The target was the T20D4.11-like domain-containing protein from Caenorhabditis brenneri.

Target sequence: MLRPFIIFLIYCFFSDSAPLNASGLFGPNCESEEEHSKIVKCTTLLLDYNKKFDILNATDIELNNTKLTGFITLCKETMSCLEPTCFSKTMKDGIYMSCLYAEFKNTDFSNCINKISKEKPDLSSYNCLEPEDYANGHIETAALESKPECLKIVLEGFCGEQATANFDENVSKLLGASRLAMEIVPRLNGSSN

Starting minibinder sequence: MKKKTLTKKQRKGLKKLALYLAFELAGDPAAVLQFVENKEGYEKALEAREKISKEIEEFVKKN

In silico complex, binder last:
Amino acid sequence: MLRPFIIFLIYCFFSDSAPLNASGLFGPNCESEEEHSKIVKCTTLLLDYNKKFDILNATDIELNNTKLTGFITLCKETMSCLEPTCFSKTMKDGIYMSCLYAEFKNTDFSNCINKISKEKPDLSSYNCLEPEDYANGHIETAALESKPECLKIVLEGFCGEQATANFDENVSKLLGASRLAMEIVPRLNGSSN
Amino acid sequence: MKKKTLTKKQRKGLKKLALYLAFELAGDPAAVLQFVENKEGYEKALEAREKISKEIEEFVKKN
């Protein structure tokens, strides 16, 4: 949501004065009119992206909810527009992370993971799982990587075959978003001089 | 450094977008890290969000 004080910070990033410690917004060579014009072309997409971003925090989203599918489309268009610009790698990685996570949320796979996390069923009957692979309904991402055939059986049992139809692809999206999140956080916490 | 030659409207729009993305980056990592239950990463993402928010508040107070 737009806040009044954000407008003043935007002004500071494009003046000759030093910007605030919201560093990492721009990459090198962002001072020319040509580079600014490329970013300006993405303005409408970026504002719409920010307005609709809250969908990623919603719970219990039905498959193919129109707000979620609309955000997935918007997110991909926004990334495509920004890719040739001088926005920083941190900013581009953050939007890409959101795109991967949005696509992951719109799957029977993710809905099944959420169902198990909420219902916390007893998984001890699955002899291919160890207790450390799940705890309090949370299936560890390490188990998704190391025991894919076991977890396909578990997810199919709870949610049906559609939950595992694109298992490898969906695990890759979740792990990709998680890796990017872990890479971005230190960059955001990095000091600016 | 070279002076910027963008129109006033273009400069205003571009600055708005840069700050929105800074906020979304701080919020996006937290949501993902919470989902995968990476508690250390989640806490660090929340710290980054708070640091950015405090810097913005201080800037507004001075201006």
């Amino acid at each position: 949501m737009l806040r009044p004080f954000i407008i003043f910070l935007i002004y500071c990033f494009f003046s000759d004065s030093a910007p605030l410690n919201a560093s990492g917004l721009f990459g090198p060579n962002c001072e020319s009119e040509e580079e600014h014009s490329k970013i300006v072309k993405c303005t409408t997409l970026l504002l719409d992206y920010n307005k609709k971003f809250d969908i990623l925090n919603a719970t219990d989203i039905e498959l193919n909810n129109t707000k979620l599918t609309g955000f997935i489309t918007l997110c991909k268009e926004t990334m495509s527009c920004l890719e040739p610009t001088c926005f920083s790698k941190t900013m581009k990685d953050g939007i890409y992370m959101s795109c991967l996570y949005a696509e992951f949320k719109n799957t029977d796979f993710s809905n099944c993971i959420n169902k198990i996390s909420k219902e916390k069923p007893d998984l001890s009957s699955y002899n291919c799982l160890e207790p450390e692979d799940y705890a309090n309904g949370h299936i560890e991402t390490a188990a998704l990587e190391s025991k894919p055939e076991c977890l396909k059986i578990v997810l199919e049992g709870f949610c049906g075959e559609q939950a595992t139809a694109n298992f490898d692809e969906n695990v890759s999206k979740l792990l990709g978003a998680s890796r990017l999140a872990m890479e971005i956080v230190p960059r955001l916490n990095g000091s600016s001089n | 450094m070279k002076k910027k030659t963008l129109t006033k409207k273009q400069r205003k729009g571009l600055k708005k977008l840069a700050l929105y993305l800074a906020f979304e980056l701080a919020g996006d990592p937290a949501a993902v890290l919470q989902f995968v239950e990476n508690k250390e990463g989640y806490e660090k993402a929340l710290e980054a969000r708070e640091k950015i928010s405090k810097e913005i508040e201080e800037f507004v107070k001075k201006n």

All structures and effects on binding described here were computed predictions, not measurements.

The first trial combined Asp28His and Ala31Glu in the binder's first helix. Asp28 had only grazed target Phe53, Met97 and Ser98, and Ala31 had grazed target Asn57 and Tyr101. In this variant, the predicted interaction with the target was strengthened, and both changes were kept. The binder shifted, and His28 settled against target Phe53 and Leu56, while binder Glu31 made only light contact. A ring probably suited that hydrophobic patch better than a short carboxylate, though neither change was tested alone.

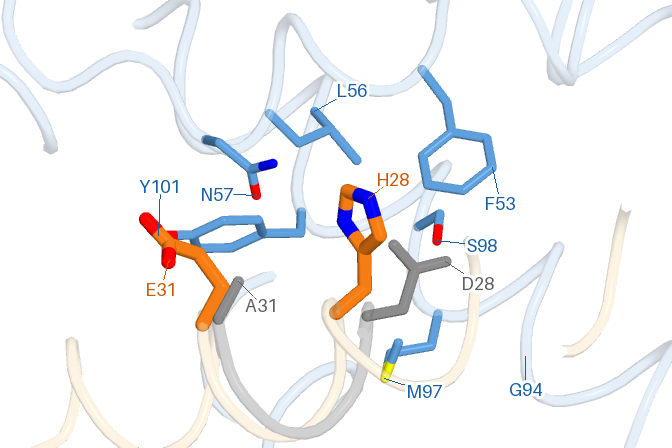
Asp28His and Ala31Glu near target Phe53, Leu56, Asn57 and Tyr101, with old side chains gray, new ones orange and target residues blue. The close-ups each come from a single predicted structure, whose polar contacts are dashed; the text counts only contacts that most of the models share.

Next came Ala45Gly and Glu55Ile in the second helix, where Ala45 had brushed target Val185 and Glu55 had no steady partner. The thing to know about this pair is that it greatly weakened the predicted interaction, so it was dropped. The binder could no longer be placed reliably. Glycine may have loosened the helix, or isoleucine may have been unsuited to an exposed site.

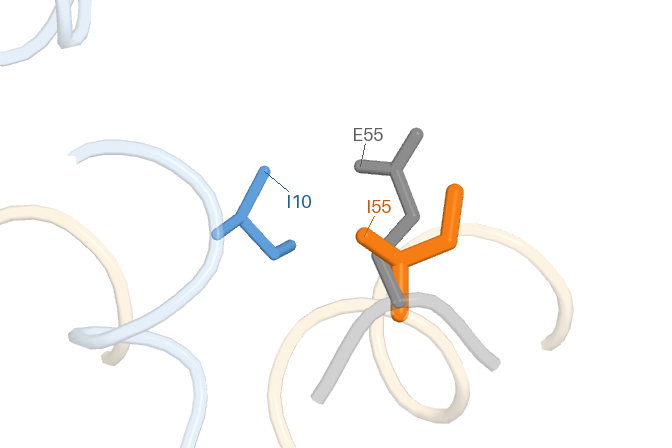
Glu55Ile near target Ile10, with the variant laid onto the earlier design's pose.

Asn38Val altered a binder loop residue that had just reached target Met182. In this binder, the change sharply reduced predicted binding and was discarded. No dependable binding arrangement emerged. So faint a contact hardly explained the loss, but asparagine can adopt turn conformations that valine resists, so the loop's shape may have suffered.

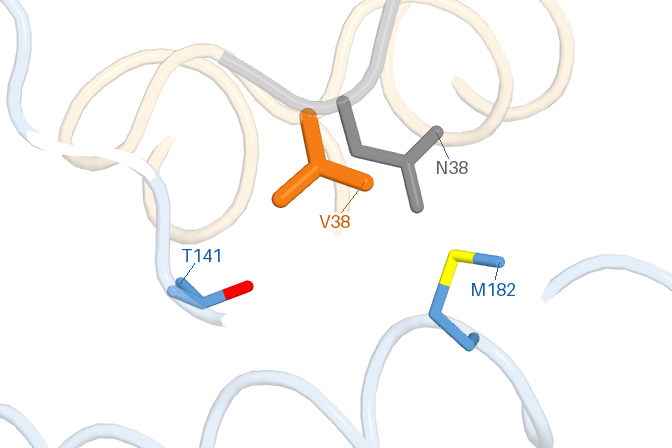
Asn38Val beside target Thr141 and Met182.

The fourth trial paired Leu33Gln with Lys44Val. Leu33 had rested on target Ala181 and Met182, and Lys44, in the second helix, had made a backbone hydrogen bond to target Asn189. In this variant, the modelled interaction was severely weakened, and neither change was kept. The binder's position became uncertain. Polar glutamine on a greasy patch and valine's poor fit in helices were both plausible causes.

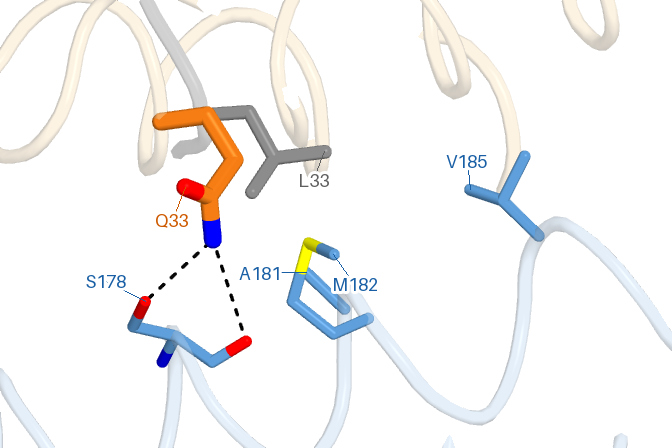
Leu33Gln among target Ser178, Ala181, Met182 and Val185.

Leu14Met and Leu33Phe followed, toward opposite ends of the first helix. Leu14 had contacted target Phe26, His36 and Ile39, and Leu33 still lay on target Ala181 and Met182. The thing to know here is that the pair strengthened the predicted interaction, giving a new best design so far. Met14 traded target Ile39 for Leu20, Phe33 kept the same partners, and binder Ala22 picked up target Met91. Methionine's flexible reach or phenylalanine's broader surface could have improved the fit.

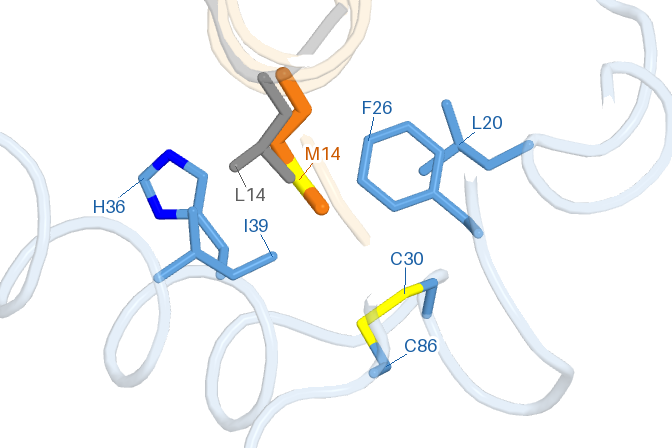
Leu14Met among target Leu20, Phe26, His36 and Ile39.

The sixth trial made Arg11Ile, Glu24Phe, Glu31Ile and Lys51Pro together. Arg11 had hydrogen-bonded to the backbone of target Asp16 and Ala18 and formed a salt bridge with target Glu31. Binder Glu24, Glu31 and Lys51 had leaned on target Asn50, Asn57 and Asn189, respectively. In this binder, the set reduced predicted binding and was rejected. Ile31 gained packing, but Ile11 could not replace arginine's polar bonds, and binder Lys44 and Ala48 lost their backbone bonds to target Asn189. Proline may have distorted the second helix.

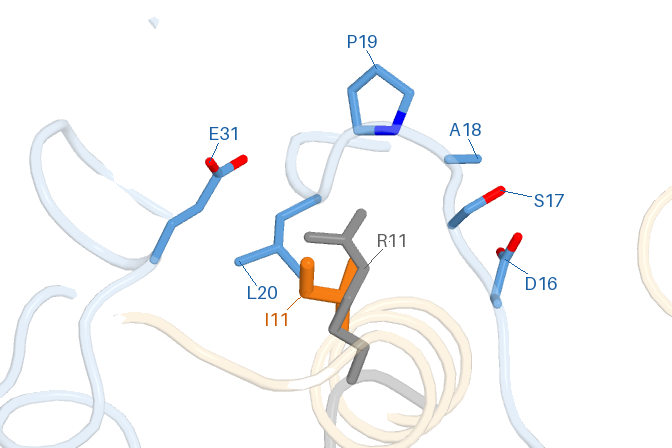
Arg11Ile beside target Asp16, Ala18, Leu20 and Glu31.

Val32Leu and Phe35Ala came next, late in the first helix. Val32 had sat against target Tyr101, Ala177, Ser178 and Ala181, and Phe35 among target Tyr101, Phe104, Ser110, Ile113, Asn114 and Leu174. In this variant, the computed interaction was much weaker, and both changes were dropped. Leu32 kept most of valine's partners, whereas Ala35 only skimmed the target. Emptying the ring's pocket was the likeliest cause, although it was not isolated.

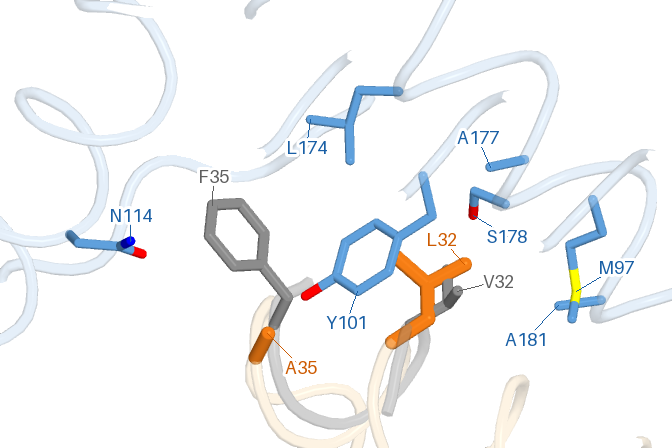
Val32Leu and Phe35Ala near target Tyr101, Asn114, Leu174 and Ala177.

The eighth trial combined Arg11Glu, at the arginine that bridged to target Glu31, with Leu21Arg, at a mid-helix leucine lying against target Leu46, Tyr49 and Met91. The thing to know about these changes is that they weakened the predicted interaction drastically, so neither stayed. Glu11 had no stable contact, perhaps because target Glu31 repelled it. Arg21 kept leucine's partners and hydrogen-bonded to target Asn50, but a charge in such hydrophobic surroundings was probably costly.

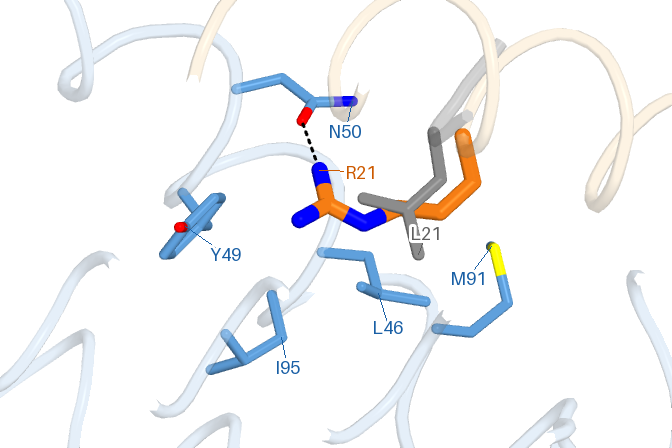
Leu21Arg among target Leu46, Tyr49, Asn50 and Met91.

Met14Val was then tried with Glu37Gly. Met14 had touched target Leu20, Phe26 and His36, and Glu37, in the binder's loop, had touched target His138. In this binder, the pair left predicted binding about the same and was not adopted. Val14 lost target Leu20 and Gly37 hardly reached target His138, but binder His28 gained a hydrogen bond to the backbone of target Phe53. Small gains and losses may have cancelled.

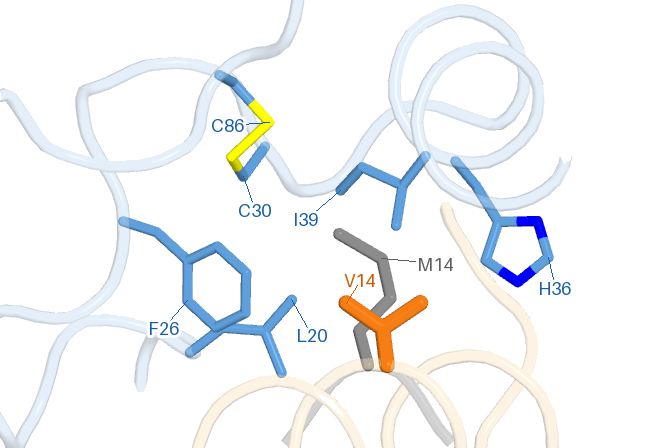
Met14Val near target Leu20, Phe26 and His36.

The tenth trial brought Lys3Ser, Gly13Glu, Val32Ile and Lys54Arg. Of the old residues, only Val32 had steady contacts, with target Tyr101, Ala177, Ser178 and Ala181. In this variant, the predicted interaction was strengthened, and all four changes were carried forward. Glu13 hydrogen-bonded to target His36, and Ile32 exchanged target Ala181 for Met97, while Ser3 and Arg54 found no lasting partners. Either new contact could have helped, as could replacing a flexible glycine within the first helix.

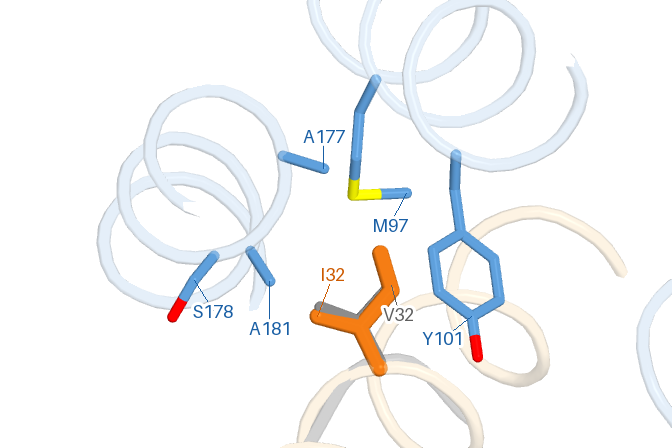
Val32Ile among target Met97, Tyr101, Ala177, Ser178 and Ala181.

Leu21Phe and Glu37Tyr followed. Leu21 had nestled among target Leu46, Tyr49, Met91 and Ile95, with Glu37 against target His138. The thing to know about this pair is that it essentially left the predicted interaction alone, so the best design so far stood. Phe21 also reached target Leu82 and Tyr37 hydrogen-bonded to target Ser117, but binder Leu17 and Leu25 lost some packing. The larger ring seemed to fit at its neighbors' expense.

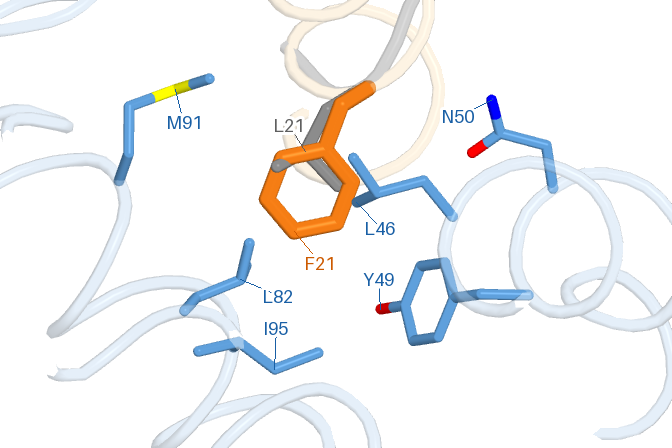
Leu21Phe among target Leu46, Tyr49, Leu82, Met91 and Ile95.

The twelfth trial joined Leu6Ser and Leu25Tyr. Leu6, in the binder's opening loop, had lain on target Glu31, Ser32 and His36, and binder Leu25 on target Met91, Gly94 and Ile95. In this binder, the changes reduced predicted binding and were set aside. Ser6 hydrogen-bonded to the backbone of target Glu31 and Tyr25 kept leucine's partners, while binder Arg11 and Glu13 lost polar bonds. Those losses or tyrosine's hydroxyl in a nonpolar site might have contributed, but the contacts did not settle it.

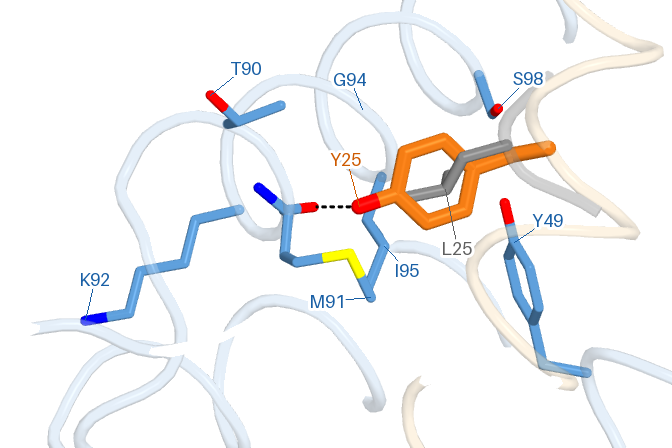
Leu25Tyr beside target Met91, Gly94 and Ile95.

Leu6Ala revisited that loop leucine, together with Glu24Pro, at a first-helix residue that had touched target Asn50 and Phe53. In this variant, the modelled interaction was strengthened, and both changes were kept. Ala6 formed a backbone-to-backbone hydrogen bond with target Glu31, and Pro24 lay against target Tyr49 and Phe53. Binder Met14 and Leu17 gained packing with target Ile39, although binder Arg11 lost its salt bridge. Proline usually disrupts helices, but here it may have suited the aromatic surface or bent the helix favorably.

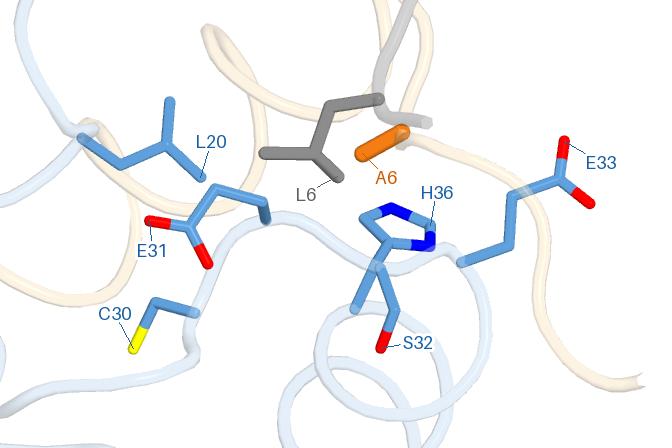
Leu6Ala beside target Glu31, Ser32, Glu33 and His36.

Ala26Glu was tested alone, at a first-helix position that had lightly touched target Leu188. The thing to know about Ala26Glu is that it severely weakened the predicted interaction, and it was discarded. The complex could not be modelled with confidence. The site may have lacked the room or the water exposure for a longer, charged side chain.

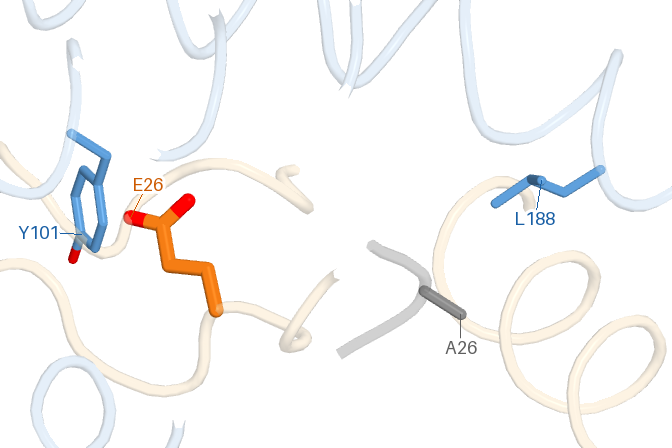
Ala26Glu near target Tyr101 and Leu188, with the variant laid onto the earlier design's pose.

Pro29Ala replaced a first-helix proline that had contacted target Met97, Ala181 and Val185. In this binder, Pro29Ala boosted predicted binding and joined the best design so far. Ala29 held on to target Met97 and Ala181 but lost Val185, so extra local packing was not the explanation. Alanine probably let this stretch form a more regular helix. Farther away, binder Arg11 regained its salt bridge and binder Leu19 reached target Leu25.

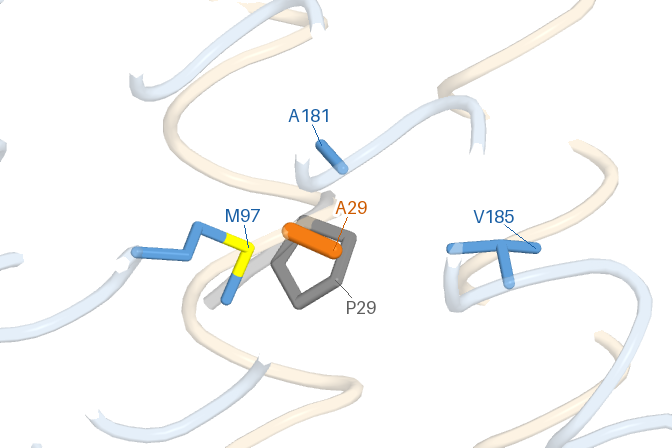
Pro29Ala beside target Met97, Ala181 and Val185.

The sixteenth trial combined Arg11Lys and Glu47Leu. Arg11 had bonded to the backbone of target Ser17 and Ala18, touched target Leu20 and paired with target Glu31, while Glu47 had grazed target Asn189. In this variant, the predicted interaction was roughly preserved, and the changes were not adopted. Lys11 lost the backbone bonds but kept the packing and salt bridge, and Leu47 stayed peripheral. A long, positive side chain appeared sufficient at binder position 11.

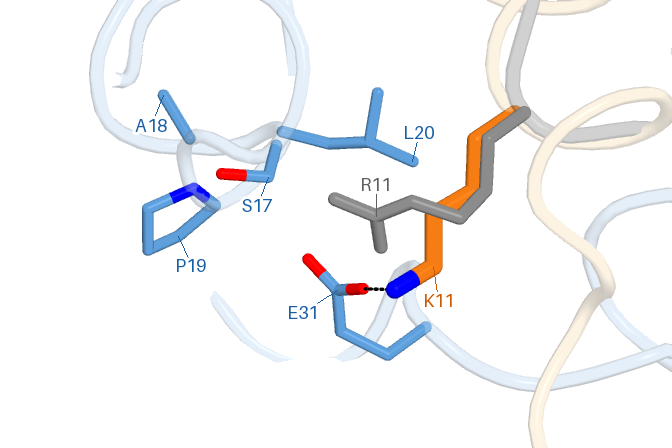
Arg11Lys beside target Ser17, Ala18, Leu20 and Glu31.

Ser3Ala was paired with Leu25Phe. Ser3 had brushed target Ser32, and binder Leu25 still covered target Met91, Gly94 and Ile95. The thing to know about these changes is that they made little difference to the predicted interaction, so neither was kept. Ala3 had no steady partner, and Phe25 added target Tyr49 while binder His28 lost it, suggesting that packing was merely redistributed.

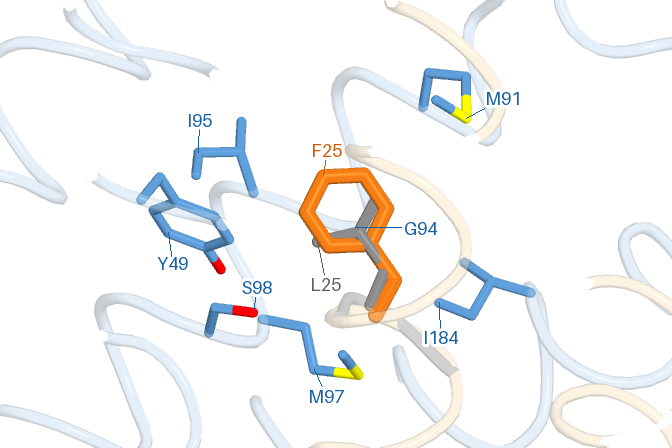
Leu25Phe among target Tyr49, Met91, Gly94 and Ile95.

The best design overall came from the Pro29Ala trial. It had a confidently modelled interface and far better predicted binding than the start, and it carried Lys3Ser, Leu6Ala, Gly13Glu, Leu14Met, Glu24Pro, Asp28His, Pro29Ala, Ala31Glu, Val32Ile, Leu33Phe and Lys54Arg.

Final sequence: MKSKTATKKQRKEMKKLALYLAFPLAGHAAEIFQFVENKEGYEKALEAREKISREIEEFVKKN

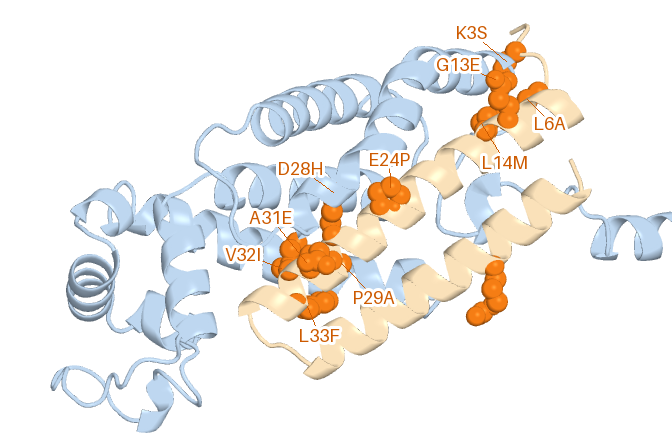
The whole final complex, with the target pale blue, the binder pale orange and side chains that differ from the start as orange spheres.

For this target, the predictions favored a long first helix with a largely hydrophobic binding face. Binder positions 14 and 17 suited nonpolar side chains near target Phe26, Ile39 and Leu46, while positions 21 and 25 suited leucine or phenylalanine against target Met91 and Ile95. Binder Pro24 and His28 covered target Tyr49 and Phe53. Farther along, the favored binder residues were alanine at 29, hydrophobic side chains at 32 and 33, and phenylalanine at 35, in the pocket lined by target Tyr101, Phe104, Ile113 and Leu174.

Around that face, the predictions favored a positive residue at binder position 11 near target Glu31, binder Glu13 beside target His36, and backbone hydrogen bonds from the opening loop to target Glu31 and Glu33 and from the second helix to target Asn189. The clearest changes to avoid were Ala26Glu and Asn38Val, each tested alone. Combined trials also argued, less directly, against shrinking binder Phe35, reversing the charge at 11, adding polarity at 21, 25 or 33, and putting glycine or proline into the second helix.